Client: The target is the rod shape-determining protein MreB from Halopseudomonas: MLKSFFEEKLYVRVGVNQFEIDNLSTGKSTIVTAADPFTTRRLLVGEFSSAESQLRDGIRRAQKPGLFRRSPAVVIHPLDMIEDGLCQVESRLFMELAAGAGAHRFVLWTGSRLSPRQALEKLDQV

The starting nanobody, numbered sequentially along its chain, is: QVQLQESGGGLVQAGGSLRLSCAASGNTLSTYIVGWYRQAPGKEREFVAAINPLDSTAYADSVKGRFTISRDNAKNTVYLQMNSLKPEDTAVYYCASGLNLYWGQGTQVTVSS

In silico complex, binder last:
């Protein structure tokens, strides 16, 4: 379907109080340094509302400008505080974060940093 | 700075063939959606064909079976093979990339009866 063919696709890496957002469709990159911190001592995303709001704004900045912005597909990839993998609560948290920030579909990734092609492949498999 | 340059347009008789090329500098076309669009005089620009980084393709109904989009990554170039051309295919053809963020200047295709 032509609409899904032109879907805007983003690769979001989550660090300590930071999002790195690569627009896989345009090649633009955006970095959000959280003015309202979201990382706590125990959780990479502890202050969920802060993270959600700032990621939403970051995604809007990373998307192609235009009169009508469609919800993107997102790979969300936590890079910190993931020793021994994510527990179920953390996994749910990152998926809810992607959805709340505006993604209409999303993939949680916890492995090695993806190339742009690899990130696109992850989105194509959901 | 991303720059796209179309080539391969010209005058051809109905039933003939042309191959358009879209060469890029400043980005790698294999990592983005690349599309072909066309605009005839007095009409709005319309979608023709597109290819994504995973080699999936899409075509307008009016060109399916006659036009083929392809990519040569070594040359950073996308092609539009146009077969069985009709007078209604007459238009300026444009290449676009990055979800239509970057556009070429266009190449004229004229199909005579």
């Amino acid at each position: 379907m032509l609409k899904s063919f032109f879907e805007e696709k983003l690769y979001v890496r989550v660090g300590v109080n930071q999002f790195e957002i690569d627009n896989l469709s345009t090649g633009k990159s955006t970095i959000v340094t959280a003015a309202d911190p979201f990382t706590t001592r125990r959780l990479l995303v502890g202050e969920f509302s802060s993270a959600e709001s700032q990621l939403r704004d970051g995604i809007r900045r990373a998307q192609k400008p235009g009169l009508f912005r469609r919800s993107p597909a997102v790979v969300i990839h936590p890079l910190d505080m993931i020793e021994d993998g994510l527990c179920q609560v953390e996994s749910r948290l990152f998926m809810e974060l992607a959805a709340g920030a505006g993604a209409h579909r999303f993939v949680l990734w916890t492995g090695s940093r993806l190339s742009p092609r690899q990130a696109l492949e992850k989105l194509d498999q959901v | 700075q991303v720059q796209l340059q179309e080539s391969g347009g010209g005058l051809v008789q109905a039933g003939g063939s042309l191959r358009l090329s879209c060469a890029a500098s400043g980005n790698t076309l294999s990592t983005y959606i690349v599309g072909w669009y066309r605009q005839a005089p007095g009409k709005e620009r319309e979608f023709v064909a597109a290819i994504n980084p995973l080699d999936s393709t899409a075509y307008a109904d009016s060109v399916k079976g006659r036009f083929t989009i392809s990519r040569d990554n070594a040359k950073n170039t996308v092609y539009l093979q146009m077969n069985s051309l009709k007078p209604e295919d007459t238009a300026v053809y444009y290449c676009a990339s990055g979800l239509n963020l970057y556009w070429g200047q266009g190449t004229q295709v004229t199909v005579s009866s």

Consultant: Every structure and binding outcome here is computed, and none is measured.

Client: What is your verdict on serine in place of the binder's Leu99, together with tyrosine in place of Leu101: a help, a hindrance, or neither?

Consultant: A major hindrance, by prediction. In CDR3, Leu99 rests against the target's Phe6, Glu8 and Ser25 and makes a backbone hydrogen bond to Lys64, while Leu101 meets target Thr26. The variant has no reliable placement, and neither substitution can be blamed alone.

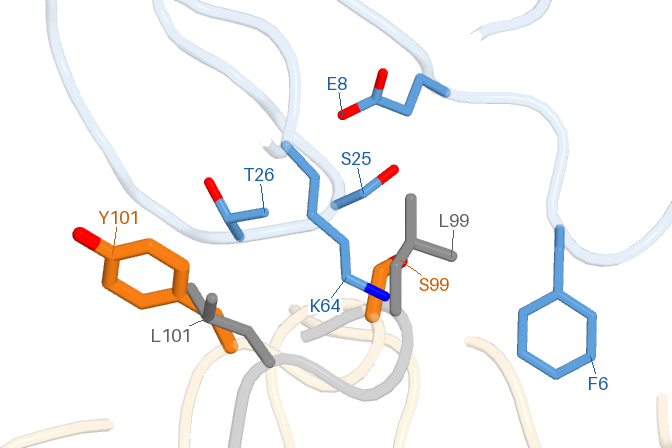
Serine in place of Leu99 and tyrosine in place of Leu101, with old side chains gray, new ones orange, and target Phe6, Glu8, Ser25, Thr26 and Lys64 blue. In every panel, a dashed line is a polar contact in that particular model; only those that persist from model to model count as bonds in the text.

Client: Is binding better with leucine in place of Ile33, or not?

Consultant: Better, the prediction says, and this becomes the running best. Both isomers lie against the target's helical Phe5 and Phe6, natural partners for a hydrophobic CDR1 side chain. Binder Phe47 loses touch with target Leu2, so the contacts don't explain the gain.

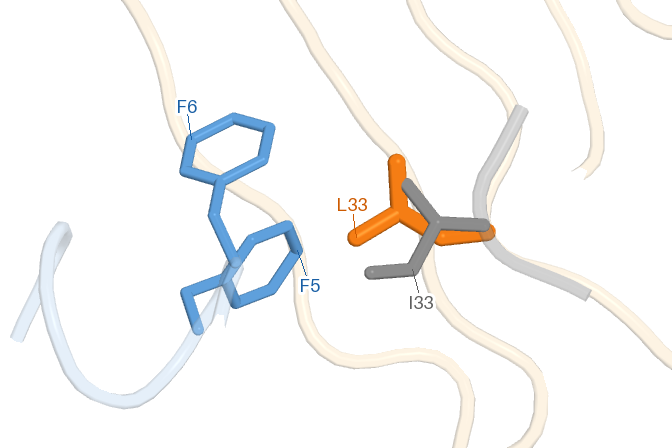
Leucine in place of Ile33, beside target Phe5 and Phe6.

Client: Imagine the running best with phenylalanine in place of Leu101. How does its affinity compare?

Consultant: Its predicted affinity is far lower. Leucine here reaches the target's Thr26 and Lys64, whereas phenylalanine keeps only Lys64. A flat ring may fit between them less well than a branched chain.

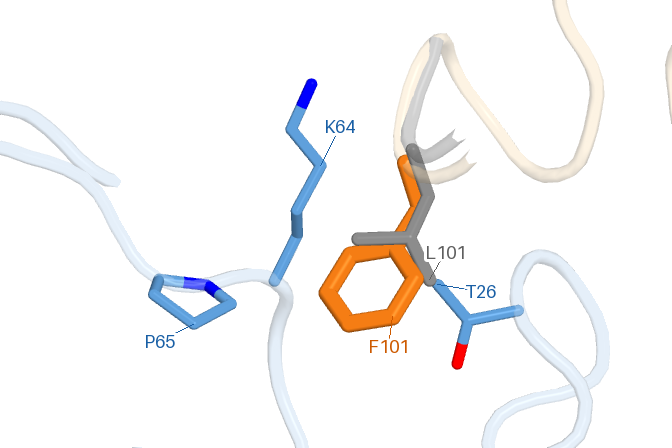
Phenylalanine in place of Leu101, with target Thr26, Lys64 and Pro65.

Client: Is tryptophan in place of Pro53 a favourable change?

Consultant: No, it is predicted to be very unfavourable. This CDR2 proline touches target Leu120 and forms a backbone hydrogen bond to Arg117. Tryptophan spreads across Arg117, Leu120, Glu121 and Asp124, but that bond disappears, binder Leu54 loses Arg117 and Glu121, and binder Ala50 loses Phe6. The large ring probably displaces its neighbours.

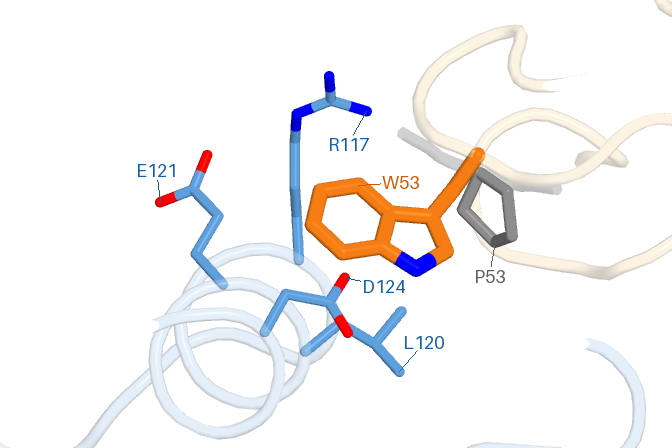
Tryptophan in place of Pro53, with target Arg117, Leu120, Glu121 and Asp124.

Client: Do asparagine in place of Ser30 and phenylalanine in place of Leu54 together help, hinder, or neither?

Consultant: They help, as modelled, and both join the running best. Ser30 has no lasting contact, whereas Asn30 makes a backbone hydrogen bond to target Arg117. Phe54 keeps leucine's contacts with Arg117, Glu121 and Asp124 and adds Leu120, which binder Pro53 gives up. Binder Thr31 also settles against Pro116, Arg117 and Leu120. This round alone cannot divide the credit.

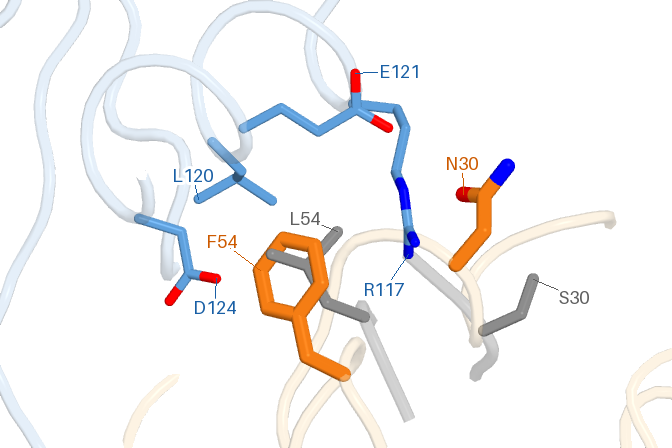
Asparagine in place of Ser30 and phenylalanine in place of Leu54, with target Arg117, Leu120, Glu121 and Asp124.

Client: Is binding better with arginine in place of Leu99?

Consultant: No, it is predicted to be much worse, with no dependable bound arrangement. Arginine might seem a match for target Glu8, but leucine also lies against Phe6, and a charged group probably replaces that hydrophobic contact poorly.

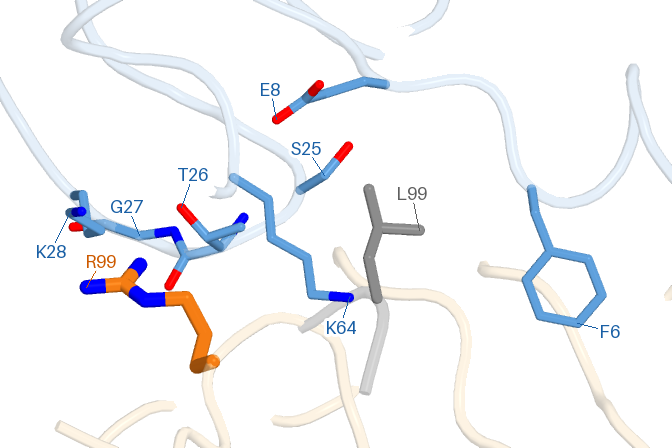
Arginine in place of Leu99, overlaid on the earlier design's pose near target Phe6, Glu8, Ser25 and Lys64.

Client: Suppose we have tyrosine in place of Phe54 and aspartate in place of Leu99. How does affinity compare?

Consultant: Expected affinity is far lower, and the new contacts are uncertain. Aspartate would bring a negative charge near target Glu8 and remove leucine's contact with Phe6. That is a plausible cause, though the added hydroxyl at binder position 54 may contribute.

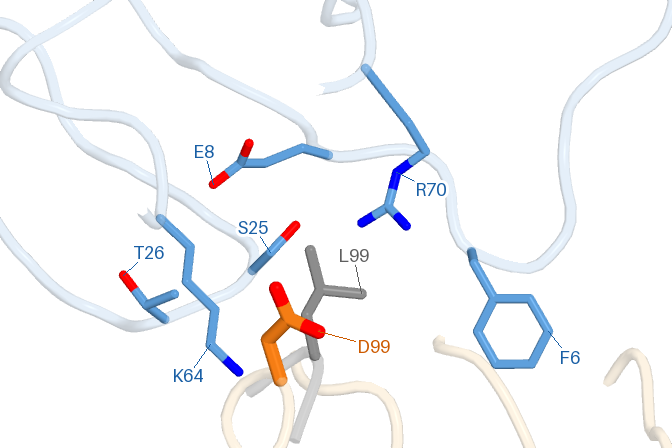
Aspartate in place of Leu99, with target Phe6, Glu8, Ser25 and Lys64.

Client: Would you call aspartate in place of Gly98 favourable?

Consultant: No, strongly unfavourable in the prediction, which finds no convincing fit. Glycine only grazes the target's Ser25, Thr26 and Lys64. There may be little room for a charged side chain, or CDR3 may need glycine's backbone freedom.

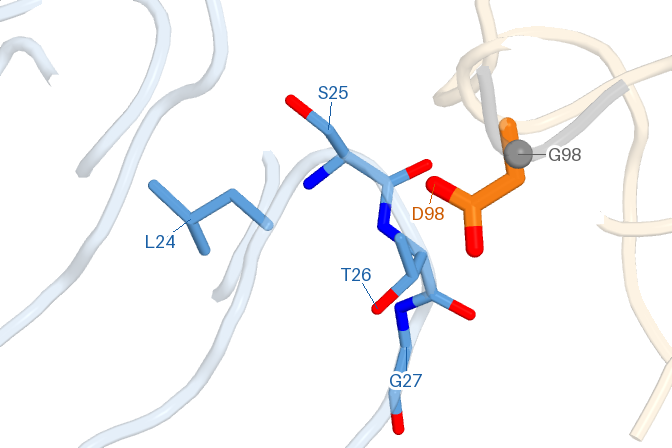
Aspartate in place of Gly98, overlaid on the earlier design's pose near target Leu24, Ser25, Thr26 and Gly27.

Client: What is your verdict on leucine in place of Phe54?

Consultant: A predicted hindrance, so Phe54 stays. The ring spans target Arg117, Leu120, Glu121 and Asp124, while leucine now reaches only Asp124. Binder Pro53 regains Leu120, but Asn30 loses its bond to Arg117, and Thr31 loses Pro116 and Arg117. This isolates a benefit of phenylalanine, which may help seat CDR1 on the helix too.

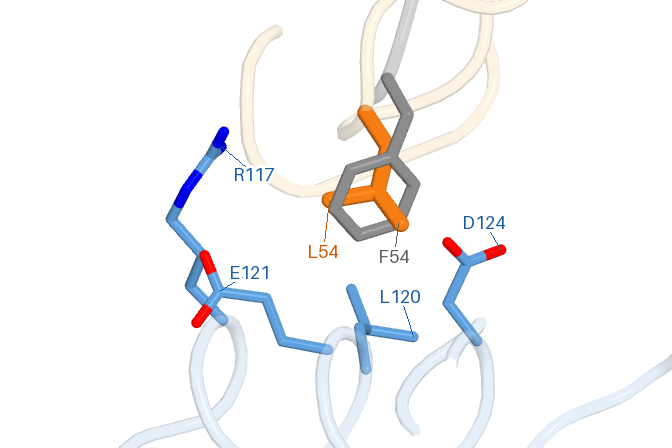
Leucine in place of Phe54, with target Arg117, Leu120, Glu121 and Asp124.

Client: Does binding improve with serine in place of Thr31, or not?

Consultant: No, modelled binding is worse. Threonine nestles against target Pro116, Arg117 and Leu120, whereas serine just brushes Leu24 and Leu120. Binder Arg71 is no longer close to the like-charged Arg117, but that apparently cannot make up for losing threonine's methyl group.

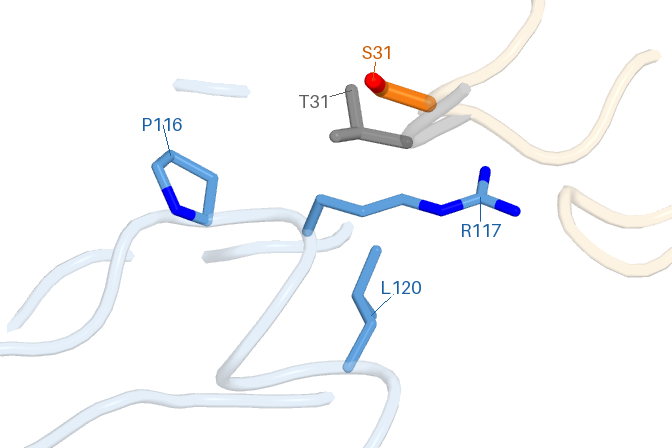
Serine in place of Thr31, with target Pro116, Arg117 and Leu120.

Client: Picture the running best with tyrosine in place of Ala50. Where does its affinity stand?

Consultant: Far lower, by prediction, with no trustworthy placement. Alanine already sits against target Phe5 and Phe6, so a bulky ring probably has nowhere to go.

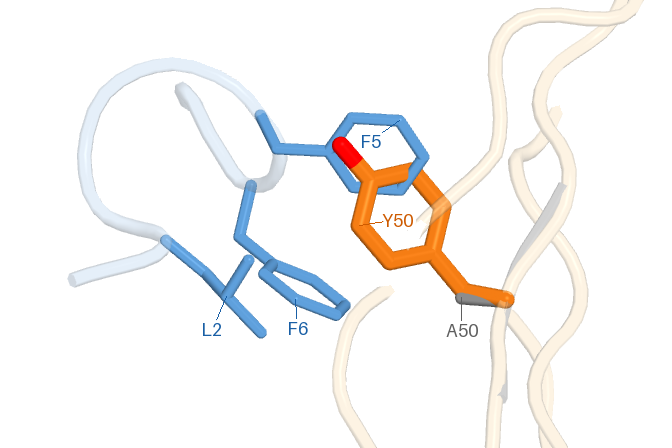
Tyrosine in place of Ala50, overlaid on the earlier design's pose near target Leu2, Phe5 and Phe6.

Client: Is valine in place of Asn52, combined with serine in place of Leu99, favourable?

Consultant: No, the computed effect is severely unfavourable, and no clear binding mode emerges. Asn52 normally meets target Phe5, and Leu99 meets Phe6 and nearby loops. The result fits the other losses of Leu99, leaving valine's own effect unknown.

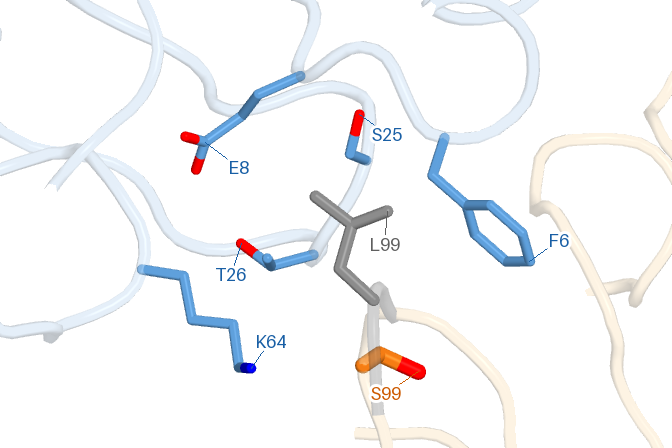
Serine in place of Leu99, overlaid on the earlier design's pose near target Phe6, Glu8, Ser25 and Lys64.

Client: Are valine in place of Tyr32 and isoleucine in place of Ala58 a help, a hindrance, or neither?

Consultant: Together, a predicted hindrance. Tyr32 lies along target Thr26 and Gly27 and hydrogen bonds to the Gly27 backbone, while valine merely skims Leu24 and Ser25. Ile58 adds target Leu2 and Phe6 to alanine's Phe5 contact, but binder Thr31 loses its hold on the helix. The losses seem to outweigh the gains, though neither substitution is isolated.

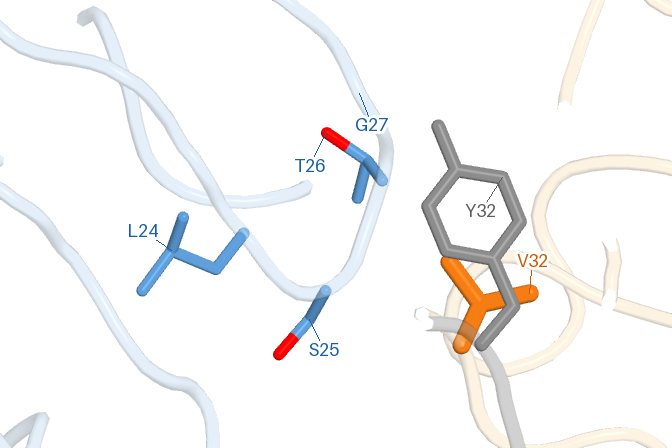
Valine in place of Tyr32, with target Leu24, Ser25, Thr26 and Gly27.

Client: Is binding better with lysine in place of Tyr32?

Consultant: No, it is expected to be far worse, and the binder cannot be placed with confidence. Flexible, charged lysine probably reproduces neither the ring's fit over target Thr26 and Gly27 nor its well-positioned hydrogen bond.

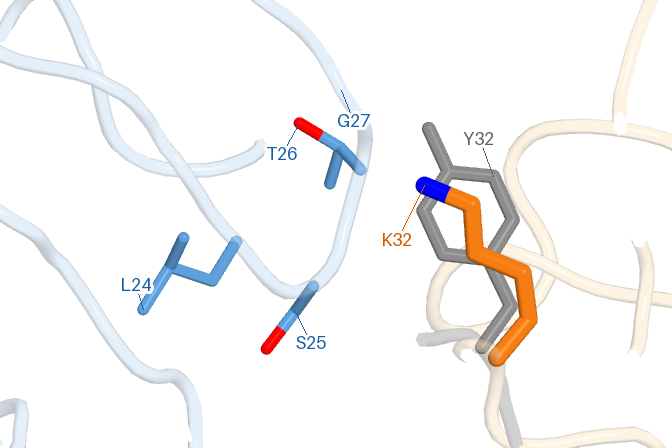
Lysine in place of Tyr32, overlaid on the earlier design's pose near target Leu24, Ser25, Thr26 and Gly27.

Client: Imagine a version differing only by isoleucine in place of Leu33. How does its affinity compare?

Consultant: Predicted affinity is higher, so the running best returns to isoleucine. Both residues touch target Phe5 and Phe6, and the contacts don't explain the reversal. Leucine's earlier advantage comes without Asn30 and Phe54, so the preference may depend on the surrounding residues.

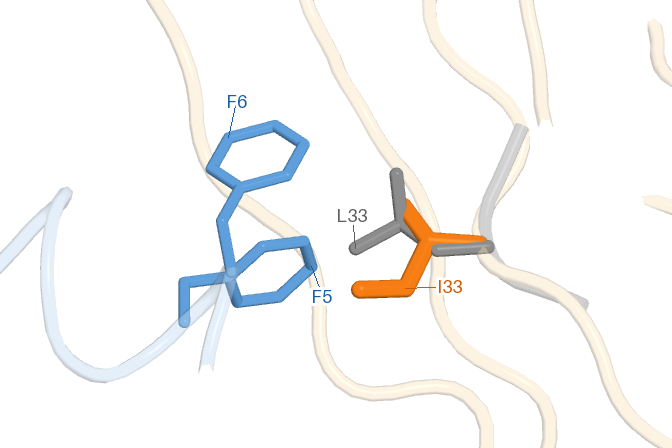
Isoleucine in place of Leu33, beside target Phe5 and Phe6.

Client: Is lysine in place of Gly98 a favourable substitution?

Consultant: No, unfavourable as modelled. Glycine hardly meets target Ser25 and Thr26, whereas lysine leans on Thr26, as binder Leu99 now does too. However, binder Thr31 loses Pro116 and Leu120, and Tyr32 loses its bond to Gly27. A side chain here may nudge CDR1 out of position.

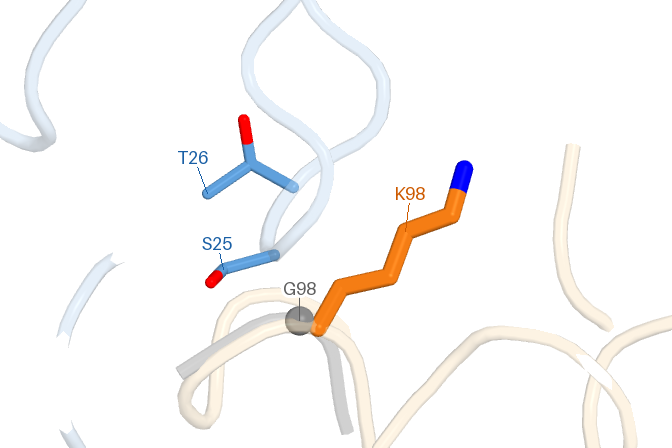
Lysine in place of Gly98, with target Ser25 and Thr26.

Client: Which design is best overall?

Consultant: The one with asparagine in place of Ser30 and phenylalanine in place of Leu54, predicted to bind far better than the start: QVQLQESGGGLVQAGGSLRLSCAASGNTLNTYIVGWYRQAPGKEREFVAAINPFDSTAYADSVKGRFTISRDNAKNTVYLQMNSLKPEDTAVYYCASGLNLYWGQGTQVTVSS

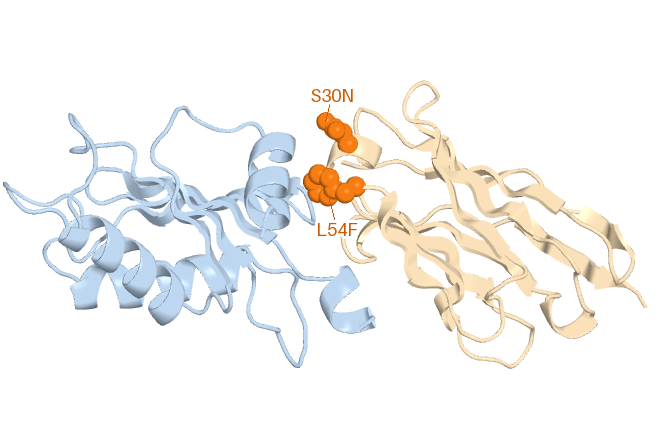
The final complex, with the target pale blue, the binder pale orange, and the Asn30 and Phe54 side chains as orange spheres.

Client: What does this target want from a binder?

Consultant: Along the target helix from Pro116 to Asp124, the predictions favour phenylalanine at binder position 54, compact proline at 53 and threonine at 31. Asn30 accompanies them, though its separate value is unknown.

Against target Phe5 and Phe6, they favour a branched hydrophobic residue at 33, isoleucine in this setting, a small one at 50 and leucine at 99, with the binder's Phe47, Asn52 and Ala58 completing the patch. Around target Ser25 to Gly27, they favour the ring and hydrogen bonding of Tyr32, glycine at 98 and leucine at 101.

They argue against polar or charged replacements at 99, charges at 32 or 98, and large rings at 50, 53 or 101. A bigger side chain can gain contacts of its own while costing its neighbours theirs.